Nanobody variants against a globin from Antarcticimicrobium

Target globin: MLTNDLCETLPLVFQNKARIADRFYQAMFRLAPETRAHFGGGFGEQKSVFAMLIVKIAQSAGNPDALEQIARHMVEVHRRHGISAADFRIAGRALREALESSLSEGLTVRQLARWTRVADTLIQRMIALSD

Starting nanobody (both chains numbered sequentially, with no antibody scheme): QVQLVESGGGLVQPGGSLRLSCAASGFFIDLADMYWVRQAPGKGPEWLSHMKYDGSIKKYTDSVKGRFTISRDNAKNTLYLQMNSLKPDDTAVYYCVAKIYLSGGDLYWGQGTQVTVSS

Computed backbone of the complex, before any changes:
Amino acid sequence: MLTNDLCETLPLVFQNKARIADRFYQAMFRLAPETRAHFGGGFGEQKSVFAMLIVKIAQSAGNPDALEQIARHMVEVHRRHGISAADFRIAGRALREALESSLSEGLTVRQLARWTRVADTLIQRMIALSD
Amino acid sequence: QVQLVESGGGLVQPGGSLRLSCAASGFFIDLADMYWVRQAPGKGPEWLSHMKYDGSIKKYTDSVKGRFTISRDNAKNTLYLQMNSLKPDDTAVYYCVAKIYLSGGDLYWGQGTQVTVSS
């Protein structure tokens, strides 16, 4: 269940999902250049699917069980590629940068901090589930 | 774990209908491309239909166009194949297949469900 202030900002997250996805991958490739090889042909589709994941995370922000489910699915789909807790930490830094750079213009500092906390919570669960 | 479980197969007379289901777990089907594939005895696999992650339908193979309809229910995380006007040539094991972009574009296959069209 979303709080009132998260509900009020949800449309802005949806409006910026493509920008968030684009900036996430820009940050990922800067922080861990070797990850670029994992996204060969079909990278446009990869970004579009990540943008849809951003929407799913945003819709689940007030629901701990839904966020846990997302974390479990993300760990599971990466399991056979040997993705580590360290890789998820890098992804978390990239996601925080993407949120901050994409949403700061339309949100108060408090609202932005709420969304970055949702992202951090998700990443921490993914790290814990991957150990 | 990523898992796809097909159901709804069985024996049906020519001209009949069946609806196949594919229950997915370990990923969200609205973040994957989904396919139906069948394999008849002694033949190679035939890729029947493709639904993209955004819900758009890429295509149907000519042998089933107009008779089969791919659909999904994202809330139930389930893919469907409605099969009408079944013919003996539709006899096959039917598989649900997922392409999961967030895992690098890997393909995951279900165990299959048998459809037999016979008098």
């Amino acid at each position: 269940m979303l709080t009132n202030d998260l509900c009020e900002t949800l449309p802005l997250v949806f409006q910026n999902k493509a920008r968030i996805a684009d900036r996430f991958y820009q940050a990922m490739f800067r922080l861990a250049p070797e990850t670029r090889a994992h996204f060969g042909g079909g990278f446009g589709e990869q970004k579009s699917v990540f943008a849809m994941l951003i929407v799913k995370i945003a819709q689940s922000a007030g629901n701990p069980d839904a966020l846990e489910q997302i974390a479990r699915h993300m760990v599971e789909v990466h399991r056979r590629h040997g993705i580590s807790a360290a890789d998820f930490r890098i992804a978390g830094r990239a996601l925080r940068e993407a949120l901050e750079s994409s949403l700061s213009e339309g949100l108060t500092v408090r609202q932005l901090a709420r969304w970055t906390r949702v992202a951090d919570t998700l990443i921490q669960r993914m790290i814990a589930l991957s150990d | 774990q990523v898992q796809l479980v097909e159901s709804g197969g069985g024996l049906v007379q020519p001209g009949g209908s069946l609806r196949l289901s594919c229950a997915a777990s370990g990923f969200f089907i609205d973040l994957a491309d989904m396919y139906w594939v069948r394999q008849a005895p002694g033949k190679g696999p035939e890729w029947l239909s493709h639904m993209k992650y955004d819900g758009s339908i890429k295509k149907y193979t000519d042998s089933v166009k107009g008779r089969f309809t791919i659909s999904r229910d994202n809330a139930k995380n389930t893919l469907y194949l409605q099969m009408n006007s079944l013919k003996p040539d539709d006899t096959a094991v039917y598989y649900c297949v997922a392409k999961i972009y967030l895992s690098g574009g890997d393909l995951y296959w279900g165990q299959g469900t048998q459809v037999t069209v016979s008098s």

All structures and changes in binding described here were predicted by computation, and none was checked by measurement.

The first variant made the replacement L107G in the nanobody's CDR3, where the leucine only grazed target R80. It underperformed the starting design badly in silico, gave no reliable pose, and was dropped. So faint a contact does not explain this result. The leucine may have supported the loop itself, which flexible glycine would do poorly.

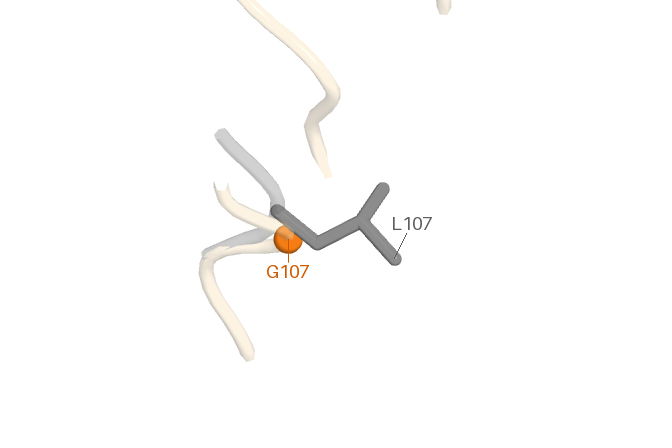
L107G laid onto the earlier pose, with no target residue near enough to draw; close-ups show old side chains in gray, new ones in orange and target residues in blue. Dashes in these pictures mark polar contacts in a single prediction; only those that persist from model to model count as bonds in the text.

F28Y added a hydroxyl to a CDR1 ring that lay against target K56, Q69, I70 and H73. The predicted effect was strongly negative, and no dependable pose emerged. The site may lack room for the hydroxyl, or a partner to repay the cost of burying it.

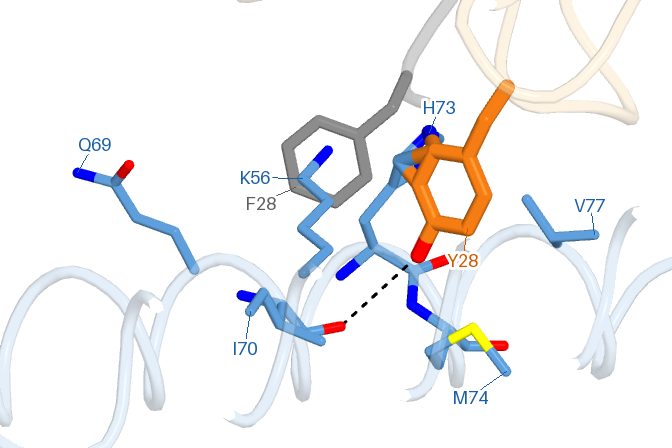
F28Y with target K56, Q69, I70, H73, M74 and V77.

L107E put a negative charge in place of the leucine at the edge of target R80. This variant underperformed by a wide margin in silico and could not be placed with confidence. Since glycine and glutamate both fared poorly, a hydrophobic side chain here may help hold CDR3 in shape.

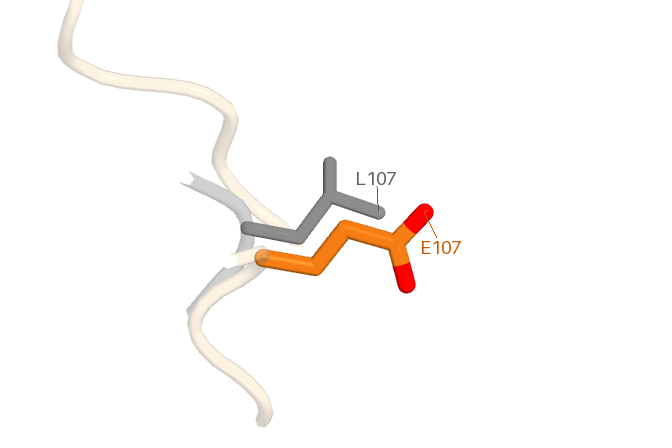
L107E laid onto the earlier pose, with no target residue near enough to draw.

In CDR1, D30W replaced an aspartate that formed a salt bridge with target K56. The predicted effect was negative. Tryptophan rested against K56, but binder F28 lost touch with that lysine, and binder L31 with both it and target M52. The large ring apparently gave up a charge pair and disturbed its neighbours too.

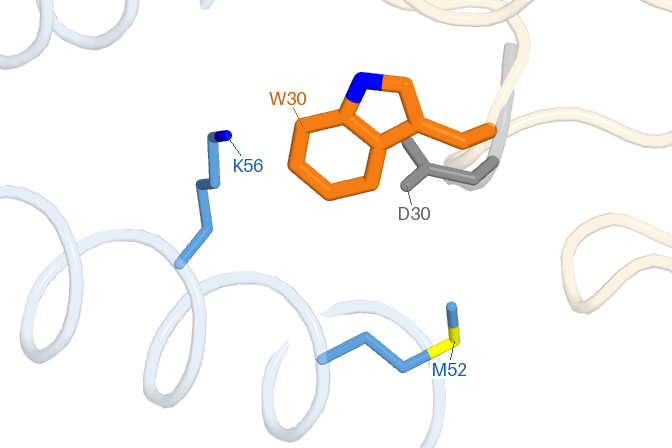
D30W with target M52 and K56.

F28Q exchanged the ring lying on target K56, Q69, I70 and H73 for an amide. It underperformed severely in silico, with no trustworthy pose. A flexible, polar glutamine probably could not reproduce the flat, nonpolar surface of phenylalanine.

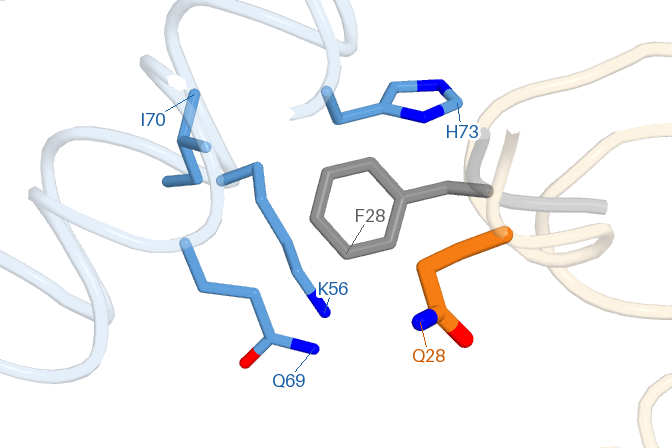
F28Q with target K56, Q69, I70 and H73.

Y101D changed a CDR3 tyrosine that hydrogen-bonded to target E45 and lay against both E45 and V49. Its predicted effect was large and negative, and the pose was unresolved. Aspartate would remove the ring's packing and bring a like charge near E45, either of which could account for the loss.

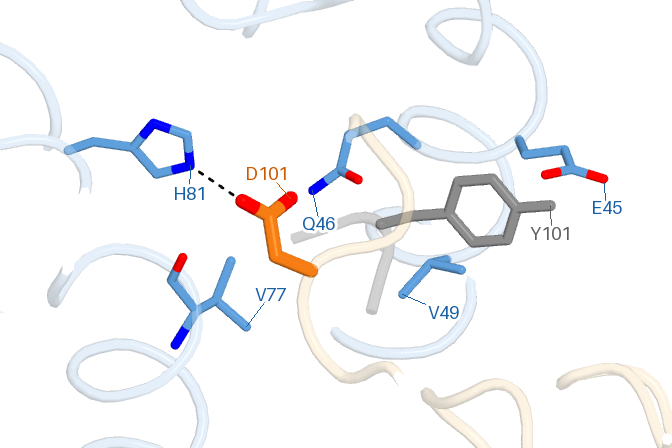
Y101D with target E45, Q46, V49, V77 and H81.

D106V removed a CDR3 aspartate that sat against target R80, formed a salt bridge with it and hydrogen-bonded to target H81. The variant heavily underperformed in silico and yielded no credible pose. Valine can make neither polar interaction, and its branched shape may also have strained the loop.

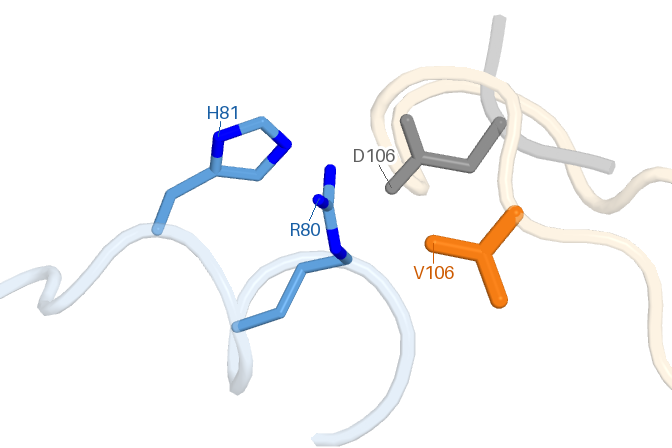
D106V with target R80 and H81.

L31H altered the CDR1 leucine nestled among target V49, M52, L53 and K56. The predicted effect was sharply negative, leaving the placement uncertain. This patch is largely hydrophobic, so a polar ring was probably a poor substitute.

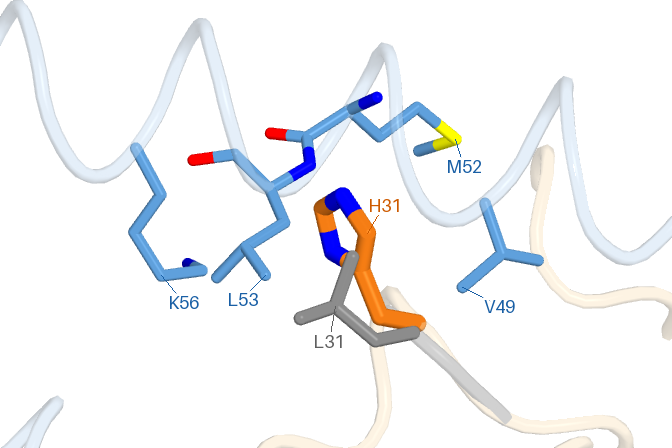
L31H laid onto the earlier pose, with target V49, M52, L53 and K56.

I100W enlarged a CDR3 residue that leaned on target V77. In silico it underperformed greatly, and no reliable complex was obtained. Tryptophan is also hydrophobic, which suggests that the difficulty was size or shape.

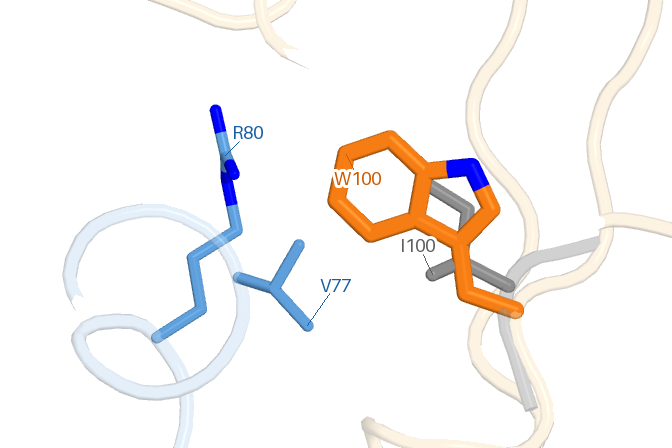
I100W with target V77 and R80.

In CDR2, Y53K replaced a tyrosine spread across target E45, S48, V49 and M52. The predicted effect was negative. The nanobody adopted a different pose, with the lysine forming a salt bridge to target E76. Losing the ring probably weakened the original arrangement, and the new charge pair did not compensate.

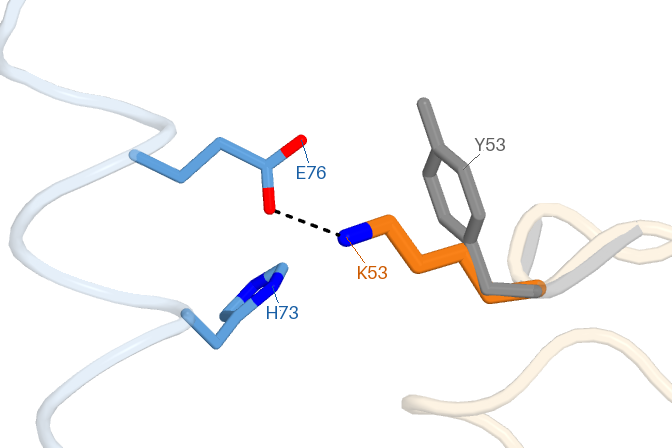
Y53K with target H73 and E76, the old binder laid onto the new pose.

I100D swapped the isoleucine on target V77 for a small acid. This variant underperformed in silico. The pose shifted, and the aspartate hydrogen-bonded to target H73. Binder G26 and F27 also reached H73, and binder Y101 met target M52. However, binder F28 left H73, L31 left target V49, and Q1 lost its backbone hydrogen bond to target E76. Taken with I100W, this suggested that V77 suits a nonpolar partner of moderate size.

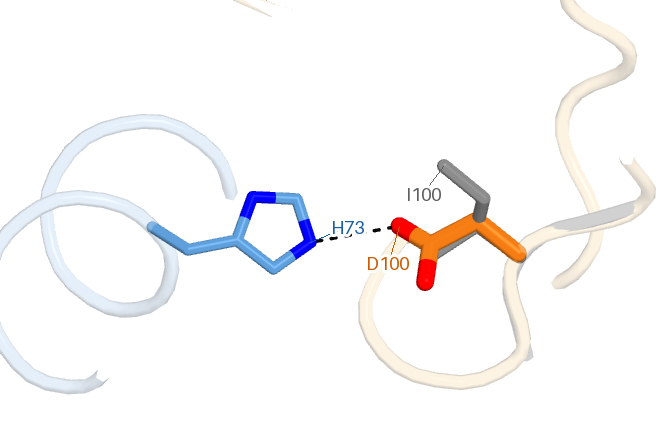
I100D with target H73, the old binder laid onto the new pose.

L31D introduced a charge at the leucine contacting target V49, M52, L53 and K56. Here the predicted effect was negative. The nanobody docked differently, and the aspartate formed salt bridges with target R110 and R114. As with histidine, the likely cause was a polar group ill suited to the original hydrophobic patch.

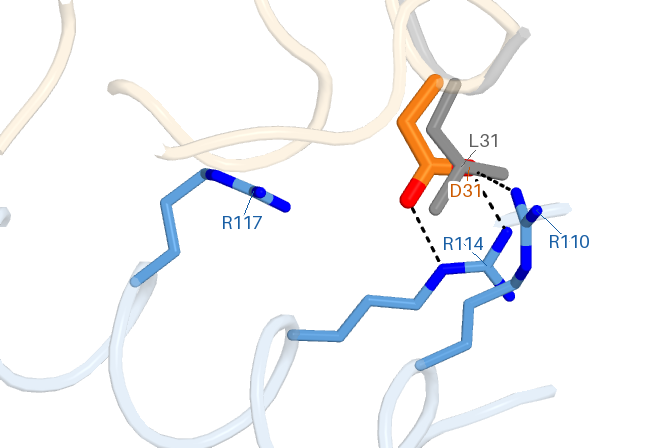
L31D with target R110, R114 and R117, the old binder laid onto the new pose.

Y108I replaced a CDR3 tyrosine that lay along target R80 and hydrogen-bonded to it. It outperformed the starting design in silico and became the best design so far, the first replacement to be kept. Isoleucine only brushed R80, binder D106 lost its salt bridge to that arginine, and binder Y53 no longer packed against target E45. These losses do not explain the gain, though isoleucine, which favours extended backbones, may have suited the base of the loop.

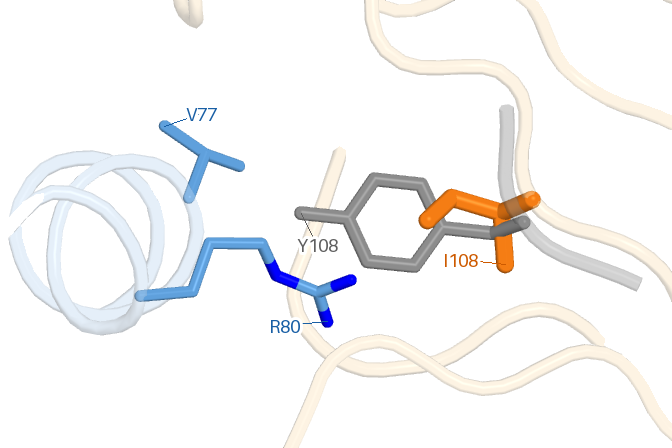
Y108I with target V77 and R80.

On that background, Y53F removed the hydroxyl from the CDR2 tyrosine, which now hydrogen-bonded to target E45 while covering S48, V49 and M52. The predicted effect was neutral, so tyrosine was retained. Phenylalanine kept the packing without the hydrogen bond, and the salt bridge from binder D106 to target R80 returned. The ring appeared to matter more than its hydroxyl.

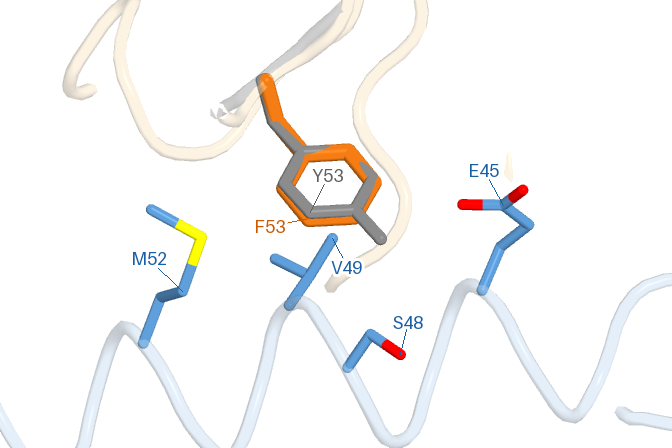
Y53F with target E45, S48, V49 and M52.

Y53L put an aliphatic side chain in place of the same tyrosine, with its bond to target E45 and its contacts on S48, V49 and M52. It drastically underperformed the best design so far in silico, without a convincing pose. Phenylalanine had been tolerated whereas lysine and leucine were not, so this surface probably called for a flat aromatic ring.

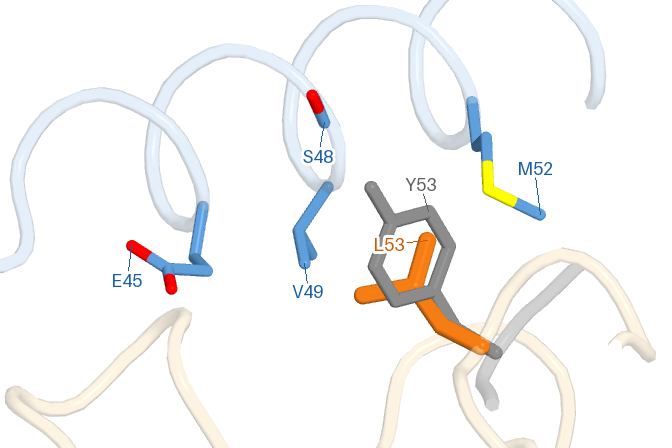
Y53L with target E45, S48, V49 and M52.

S103G trimmed a CDR3 serine that touched target V77 and hydrogen-bonded through its backbone to target H81. The predicted effect was positive, and the variant, which also carried Y108I, became the best design so far. Glycine gave up the V77 contact but kept the bond to H81. Binder D106 regained its salt bridge to target R80, while binder L102 lost a backbone hydrogen bond to target H78. That bridge had also returned in Y53F without benefit, so the gain may instead reflect glycine letting the loop turn more comfortably.

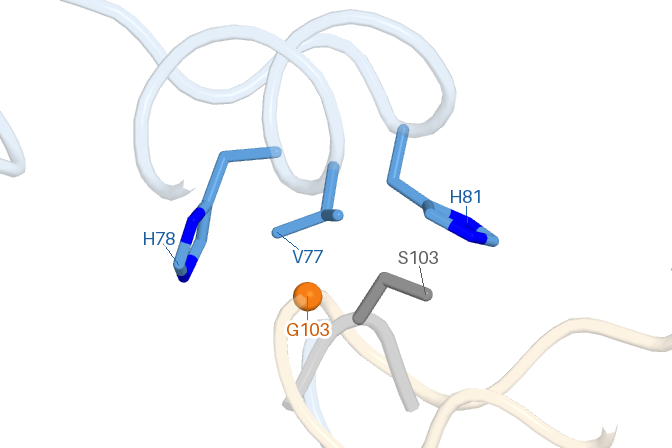
S103G with target V77, H78 and H81.

F28Y was then tested on this new background, where the phenylalanine still met target K56, Q69, I70 and H73. It underperformed the best design so far by a large margin in silico and again had no reliable pose. The CDR3 replacements had apparently made the hydroxyl no easier to accommodate.

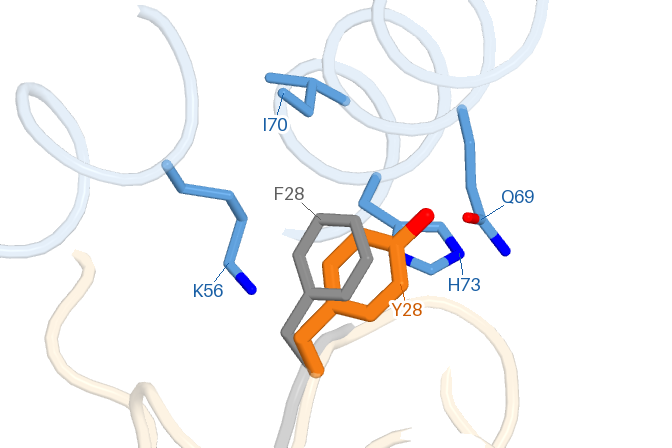
F28Y laid onto the earlier pose, with target K56, Q69, I70 and H73.

F28S reduced that same ring on target K56, Q69, I70 and H73 to a small polar side chain. The predicted effect was strongly negative, and the complex could not be modelled with confidence. Serine probably left the patch uncovered. Together with tyrosine and glutamine, it pointed to a need for a closely fitting nonpolar ring.

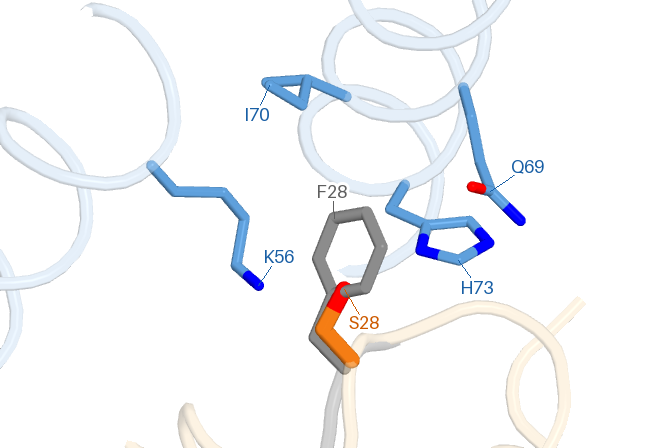
F28S laid onto the earlier pose, with target K56, Q69, I70 and H73.

The best design overall combined Y108I and S103G. It far outperformed the start in silico, although its modelled interface was only moderately certain.

Final nanobody: QVQLVESGGGLVQPGGSLRLSCAASGFFIDLADMYWVRQAPGKGPEWLSHMKYDGSIKKYTDSVKGRFTISRDNAKNTLYLQMNSLKPDDTAVYYCVAKIYLGGGDLIWGQGTQVTVSS

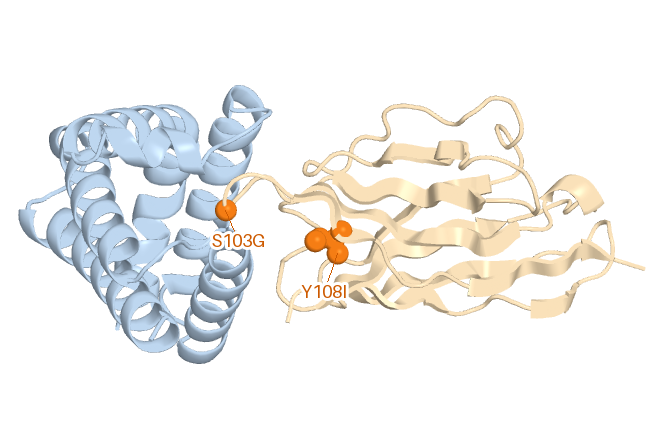
The whole final complex, with the target in pale blue, the binder in pale orange and side chains that differ from the start as orange spheres.

On this helical face of the globin, the predictions favor well-fitted nonpolar side chains. They favor phenylalanine at binder position 28 against target K56, Q69, I70 and H73, leucine at 31 against V49, M52, L53 and K56, and isoleucine at 100 against V77. Position 53 accepts tyrosine or phenylalanine over target S48, V49 and M52, and tyrosine at 101 suits E45 and V49. Binder L102 also covers target V49, F50, L53 and M74, but was never varied.

Around this core, the predictions favor aspartate at binder position 30 beside target K56 and at 106 beside R80 and H81, although the salt bridge to R80 came and went. Binder K52 pairs with target E45, but its contribution was untested. Within CDR3, glycine at 103, leucine at 107 and isoleucine at 108 are preferred, perhaps for the shape they give the loop. The changes to avoid, by these predictions, are polar or charged groups at the nonpolar contacts, tryptophan at 30 or 100, loss of the ring at 53 or 101, and glycine or glutamate at 107, however lightly that position touches the target.